Substitutions in a minibinder against a Prosthecochloris plasmid stabilization protein

Target sequence: MNVYFSALAQKELQEAVSYYDEISPVLGDELLREVEQAKSNILSFPFAWSSAGKEQRKYVLPRFPYLIIYKVYCDRVVVAAFAHQHRLPEDYINRK

Starting binder sequence: QSPFEEASIIFDLRTKARLAMSEKLKKAGISEETASEIIEEFMKALKKMTPEELEKLLEEMEQ

Co-folded model of the target and the binder:
């Protein structure tokens, strides 16, 4: 079973990485490492993380103010959003 | 596979290649500033690679 990022989630992650790269490339790398760890954790325990409504779930990154919004399918996980924790839920809920 | 899934696979492979390169540069003692410049150029090269090329690159970097 694999994790796929939607186009919008990819763009959001790329923007976050760019923001941290501008501060320090080490922070950009650390963000990406936490995302890789989040993907592994989600695949190991797809339903252990908070509900975000409409069959979506929410994984909170431990060191960065970002959320991974994802939905579990029978054969894969799809990340619908990579959102700053202060964004309103209506900005990322119900994405394709 | 769908275009959405193909794009996501490529994105994932590029991410892994970036992290592998960053680790190699760190072990080689390259300064953070110089490593940042190298990574920036490396990412431009990765954007030109097919999924198969990226997979082969990652295998080579792990050795």
């Amino acid at each position: 079973m694999n994790v796929y990022f939607s186009a919008l989630a990819q763009k959001e992650l790329q923007e976050a990485v760019s923001y941290y790269d501008e501060i320090s490339p080490v922070l950009g790398d650390e963000l990406l490492r936490e995302v890789e760890q989040a993907k592994s954790n989600i695949l190991s325990f797809p339903f252990a993380w908070s509900s975000a409504g409409k069959e979506q779930r929410k994984y909170v990154l431990p060191r960065f103010p970002y959320l991974i919004i994802y939905k579990v399918y029978c054969d894969r996980v799809v990340v619908a959003a990579f959102a700053h924790q202060h964004r309103l839920p209506e900005d990322y809920i119900n994405r394709k | 596979q769908s275009p959405f899934e193909e794009a996501s696979i490529i994105f994932d492979l590029r991410t892994k290649a970036r992290l592998a390169m960053s680790e190699k540069l760190k072990k080689a003692g390259i300064s953070e500033e110089t490593a940042s410049e190298i990574i920036e150029e490396f990412m431009k090269a990765l954007k030109k690679m097919t999924p198969e090329e990226l997979e082969k690159l990652l295998e080579e970097m792990e050795q």

The site on the plasmid stabilization protein spanned strand and helical surfaces, and the 63-residue minibinder met it mainly through its first helix. At the strand end, binder F4, E5, S8 and I9 gathered around target Y4, F5, R76 and V78. Further along, binder F11, D12, T15, R18, L19, S22 and E23 faced helical target residues, including L13, D21, D29, L32, R33 and K39. Binder E32 and S36, in the second helix, reached target V26 and P25. All structures and binding effects described here were computed, and no binder was made or assayed. Substitutions always refer to the binder.

In round 1, P51L was predicted to be advantageous. Neither proline nor leucine at this position in the third helix made steady contact with the target. Elsewhere, binder F11 gained contact with target F5, binder E32 formed a hydrogen bond to target S24, binder K16 came near the like-charged target K39, and binder F4 lost contact with target S6. Leucine generally suits a helix better than proline, so the benefit may have come through the binder's fold, although the contacts did not establish this. P51L was carried forward, and this variant became the best design so far.

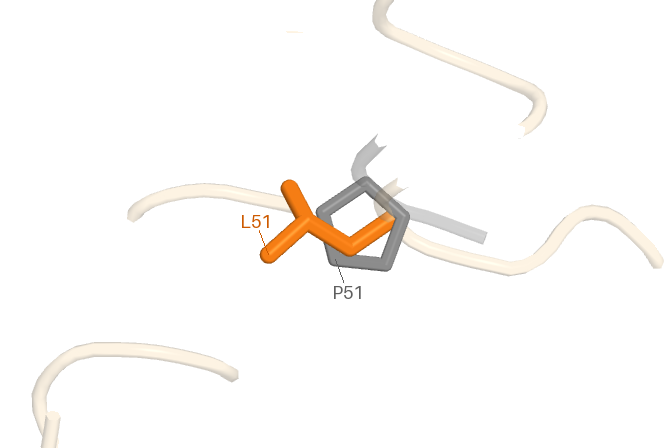
P51L, with no target residue near enough to draw; close-ups show the old side chain in gray, the new one in orange and target residues in blue. Dashes in these pictures mark polar contacts in a single prediction; only those that persist from model to model count as bonds in the text.

Round 2 tested T50N, which was predicted to be harmless. This loop position stayed clear of the target with either polar side chain. Binder T15 picked up contact with target E36 and the hydrogen bond from binder E32 to target S24 disappeared, with no evident net effect. The substitution was not kept.

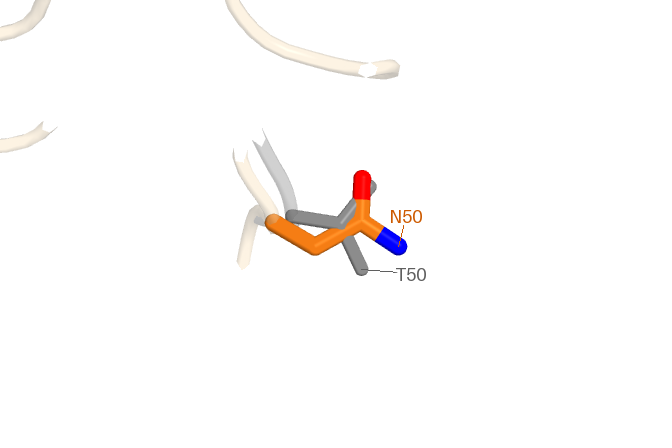
T50N, with no target residue close enough to be shown.

With S8M+K16Y+R18F in round 3, predicted affinity fell sharply. The variant could not be placed on the target with confidence, so its new contacts were unknown. Binder S8 had hydrogen-bonded to the backbone of target F5, and binder R18 had formed salt bridges with target D21 and D29. Methionine and phenylalanine could not reproduce these interactions, which may have outweighed any relief from removing binder K16 near target K39. All three substitutions were discarded.

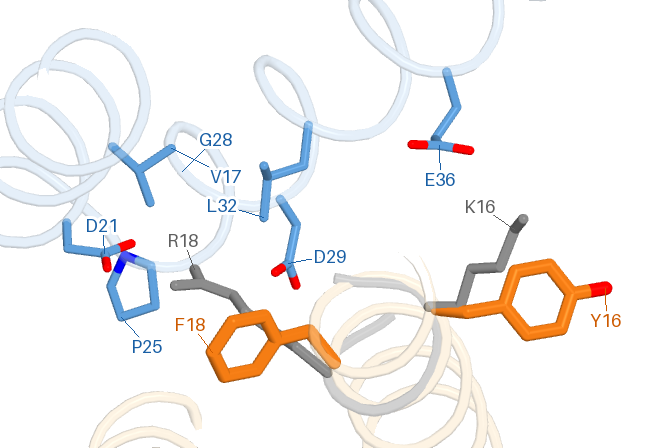
R18F and K16Y overlaid on the earlier pose, near target V17, D21, P25, G28, D29, L32 and E36.

R18V+S22E+E32N, in round 4, was predicted to be severely damaging and yielded no reliable binding geometry. Target D29 had been engaged by both binder R18 and binder S22. Valine removed the positive charge, while glutamate put a negative one where a hydroxyl had bonded to that aspartate. This was a plausible source of the loss, though its share could not be separated from that of E32N.

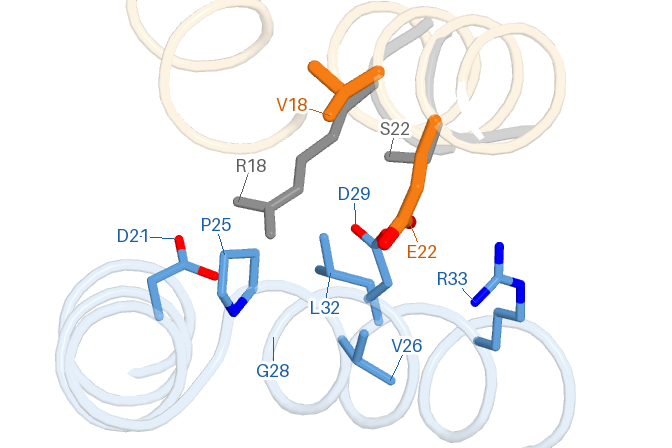
R18V and S22E superimposed on the earlier pose, with target D21, P25, V26, G28, D29, L32 and R33.

In round 5, D12H+L19M+S22A was predicted to be very harmful. Histidine replaced the salt bridge to target K39 with a hydrogen bond and removed a negative charge near target E36. Methionine still lay against target L32 and R33 but contacted E36 instead of D29. Alanine, lacking a hydroxyl, lost the hydrogen bond to target D29 and only grazed it. A weakened hold on D29 may have mattered, but no single substitution could be blamed.

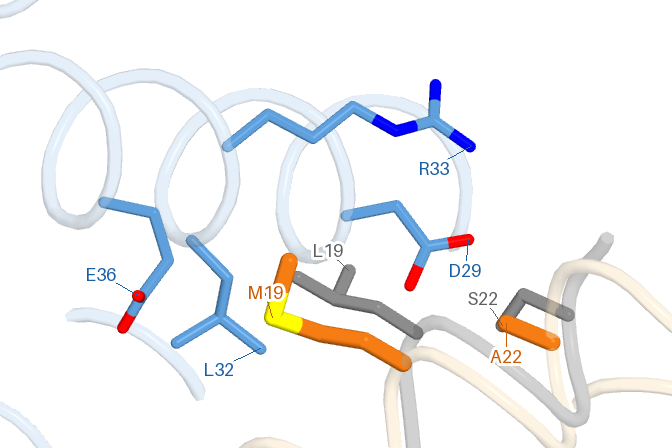
L19M and S22A beside target D29, L32, R33 and E36.

Round 6 introduced F11R alone, and predicted affinity dropped steeply. No trustworthy complex emerged. The phenylalanine had nestled among target F5, Q10, L13 and Q14, where its ring could cover hydrophobic side chains and the nonpolar stems of the glutamines. A flexible, charged arginine was probably a poor fit for a patch that offered no acidic partner.

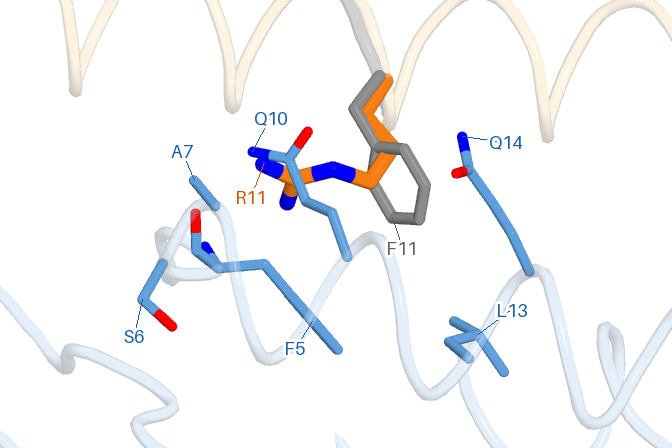
F11R placed on the earlier pose, among target F5, S6, A7, Q10, L13 and Q14.

The combination in round 7, F4Y+S8T+F11W, was predicted to be strongly damaging. The new tyrosine kept contact with target Y4 but lost V78. Threonine preserved the serine's contacts, including the backbone hydrogen bond. Tryptophan retained target Q10, L13 and Q14 and extended to V17 and L32, but gave up F5, while binder R18 gained a hydrogen bond to the backbone of target P25. The bulkier side chains may have disturbed the fit against the strands, and the added contacts evidently did not compensate.

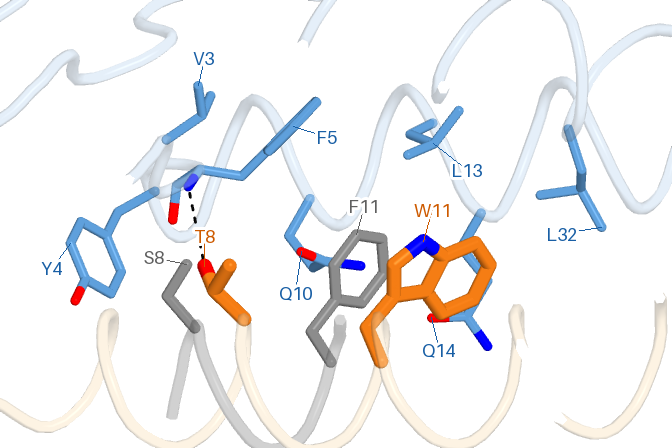
F11W and S8T with target V3, Y4, F5, Q10, L13, Q14 and L32.

K47E was predicted to be tolerated in round 8. Neither residue at this second-helix position engaged the target steadily, which probably explained why a charge reversal mattered so little. The hydrogen bond from binder E32 to target S24 was again lost. The best design so far remained the P51L variant.

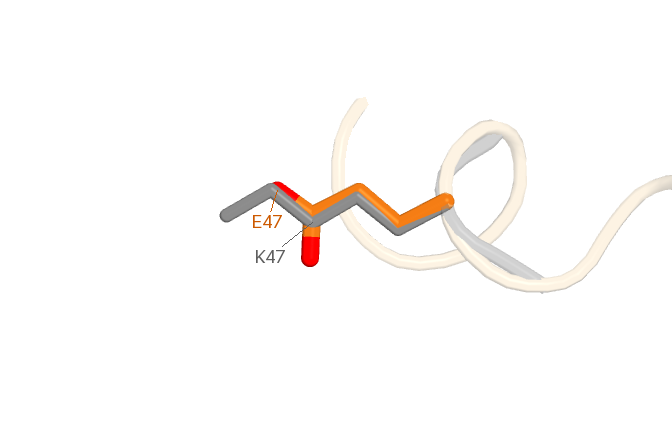
K47E, with no target residue within drawing range.

Predicted affinity was essentially unchanged by E32S in round 9. The glutamate had hydrogen-bonded to target S24 and rested against V26, whereas the shorter serine only brushed target P25 and V26. These second-helix contacts therefore appeared to contribute little. The substitution was not adopted.

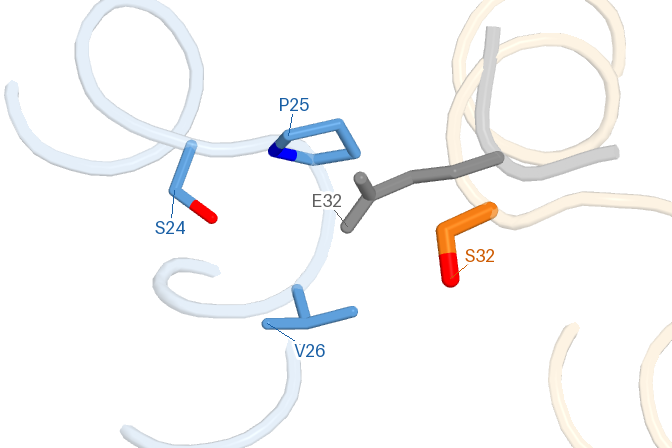
E32S next to target S24, P25 and V26.

In round 10, E32A was predicted to be harmless. Alanine gave up both the hydrogen bond to target S24 and the packing against V26, leaving only a faint touch on P25. This suggested that the position needed neither a charge nor a polar group, but with no gain the glutamate stayed.

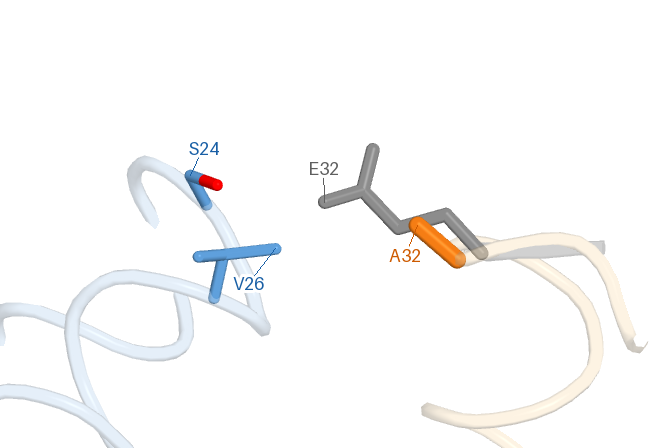
E32A near target S24 and V26.

Round 11 combined F11L+S22K+S36Y, with a large predicted fall in affinity. The binder's placement was too uncertain to assign contacts. Leucine offered less surface than phenylalanine to the patch around target F5 and L13. Lysine, although opposite in charge to target D29, was much longer than the serine that had bonded to it, and tyrosine added bulk where a serine had met target P25. Any of these changes in shape could have contributed.

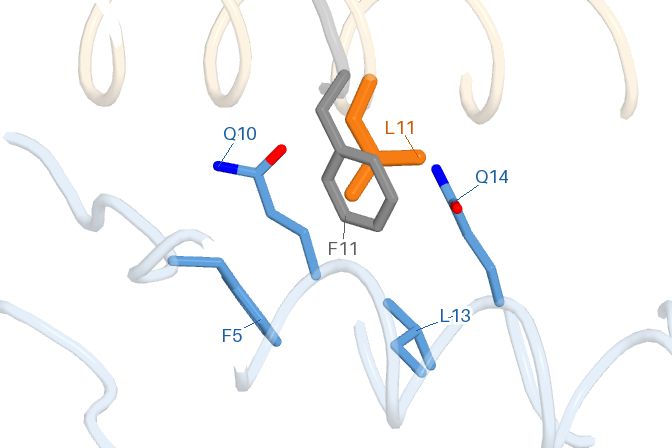
F11L with target F5, Q10, L13 and Q14.

L19I+K26E+I39L was predicted to be highly damaging in round 12. Like methionine earlier, isoleucine at position 19 kept target L32 and R33 but exchanged D29 for E36, a residue that binder K16 now also contacted. Binder positions 26 and 39, previously without steady contacts, came marginally into reach of target R33 and D29, respectively. The recurring shift hinted that leucine seated the helix better, though neither replacement was tested alone, and these modest contact changes did not fully explain so large a loss.

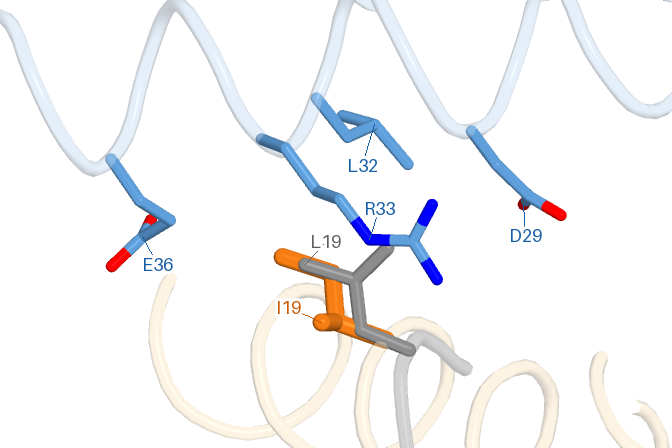
L19I against target D29, L32, R33 and E36.

In round 13, predicted affinity fell a long way with E5D+T15E+E32D, and no dependable pose was found. Binder E5 had lain against target Y4 and formed a salt bridge with R76, which a shorter aspartate might struggle to reach. T15E placed a charge where threonine had touched the hydrophobic target L32, close to the acidic E36. E32D shortened the side chain that had met target S24 and V26.

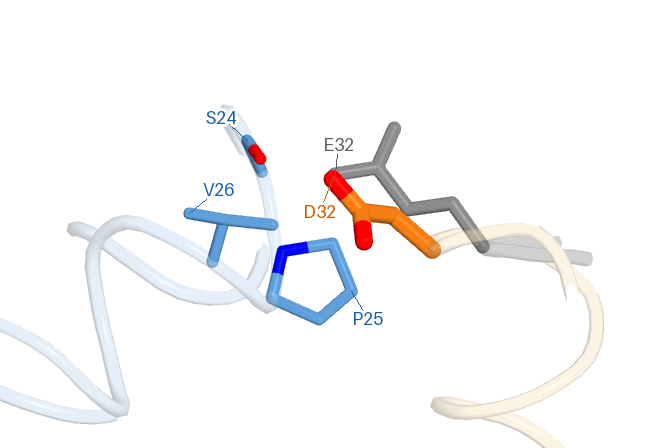
E32D laid over the earlier pose, beside target S24, P25 and V26.

Round 14 tested E32D by itself, and it was predicted to be tolerated. Aspartate lost the hydrogen bond to target S24 and made only slight contact with V26, while binder T15 gained contact with target E36. The previous round's loss therefore probably arose from E5D, T15E or both. E32D brought no benefit and was not retained.

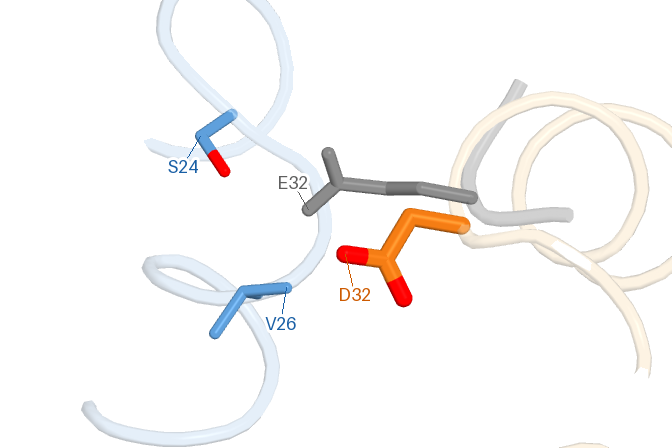
E32D alongside target S24 and V26.

The single substitution S8D, in round 15, was predicted to be severely harmful. The variant had no convincing position on the target. Serine had fitted against target Y4 while bonding to the backbone of F5, and a larger, charged carboxylate was probably hard to bury there. A need for a small, neutral side chain would also fit the earlier losses with methionine and threonine, although both came with other substitutions.

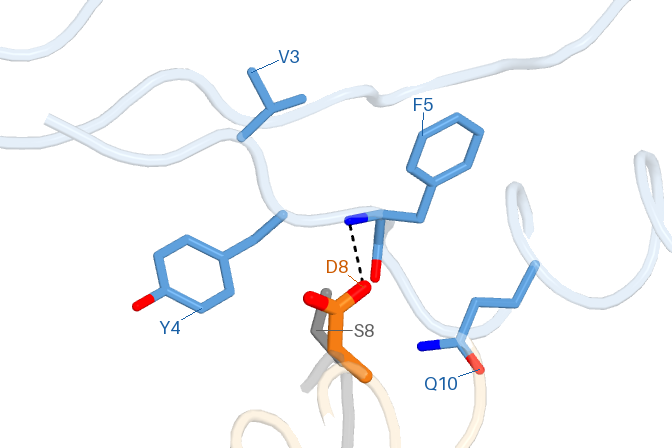
S8D with target V3, Y4, F5 and Q10.

For E5W+S8L+D12Q in round 16, predicted affinity was far lower, and the binding mode was unresolved. The substitutions removed the binder charges that had paired with target R76 and K39, along with the hydroxyl at the backbone of target F5. Tryptophan and leucine may also have crowded target Y4. Their separate effects, and that of the glutamine, could not be distinguished.

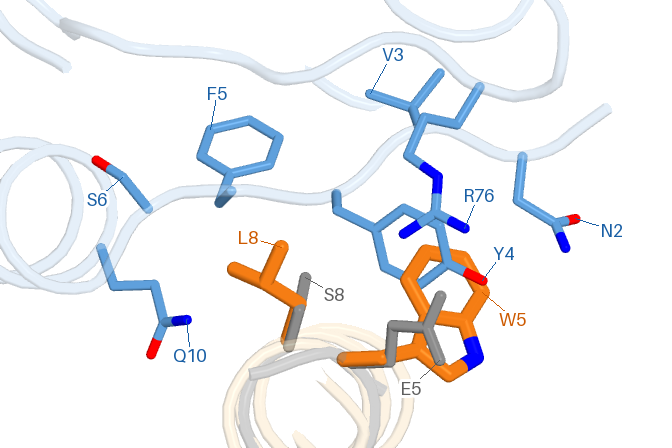
S8L and E5W set on the earlier pose, with target N2, V3, Y4, F5, S6, Q10 and R76.

In round 17, D12S+T15I+S36G was predicted to be helpful. Serine exchanged the salt bridge to target K39 for a hydrogen bond and removed the like-charge pairing with target E36. Isoleucine kept the threonine's contact with target L32 and also lay against E36, while glycine made only glancing contact with target P25. Binder K16 no longer sat near target K39, and binder E32 lost its bond to target S24. Less repulsion and a larger hydrophobic surface over L32 may have helped, but none of the substitutions was isolated, and similar charge relief had not rescued the variant of round 5. All three were kept.

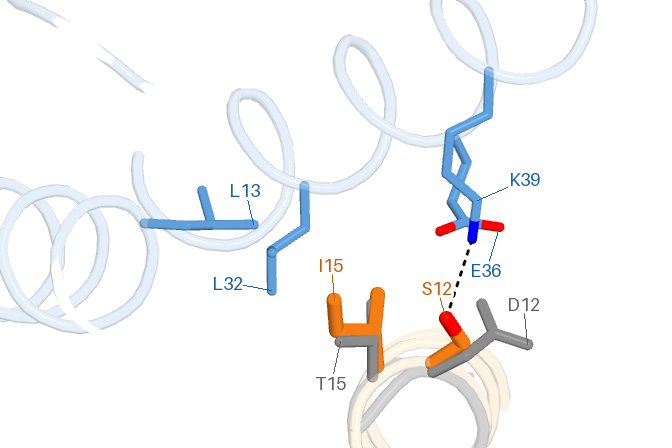
T15I and D12S with target L13, L32, E36 and K39.

The best design overall was thus P51L+D12S+T15I+S36G. It was predicted to bind far better than the starting design, with a confidently modelled interface.

Final binder sequence: QSPFEEASIIFSLRIKARLAMSEKLKKAGISEETAGEIIEEFMKALKKMTLEELEKLLEEMEQ

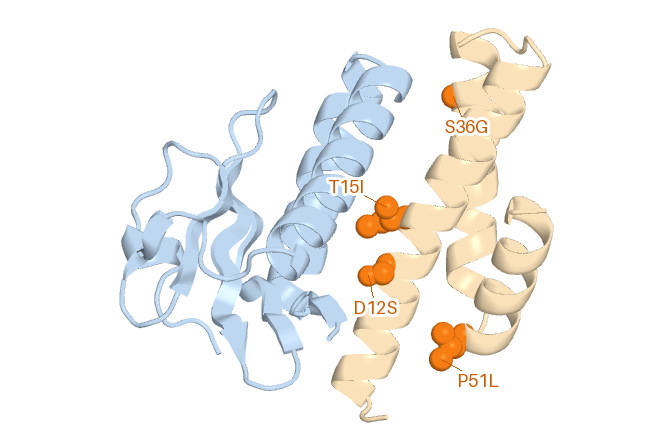
The whole final complex, with the target in pale blue, the binder in pale orange and the side chains that differ from the start as orange spheres.

The predictions favored an interface carried by the binder's first helix. The clearest needs were a small, neutral serine at position 8, bonded to the backbone of target F5, and phenylalanine at position 11, against target F5 and L13. Charged replacements at either position were predicted to be very damaging on their own. Combined substitutions gave less direct support for keeping binder F4 against target Y4 and V78, binder E5 paired with target R76, binder R18 and S22 at the acidic patch of target D21 and D29, and binder L19 across target D29, L32 and R33.

The favored design also combined a small hydrogen-bonding residue at binder position 12, facing target K39, with a hydrophobic one at 15, over target L32, and glycine at 36. Away from the target, leucine was preferred to proline at 51, while binder positions 32, 47 and 50 were indifferent to the single substitutions tried. The predictions argued against adding bulk near the target strands, removing the partners of target D29, or placing acidic side chains beside target D29 and E36.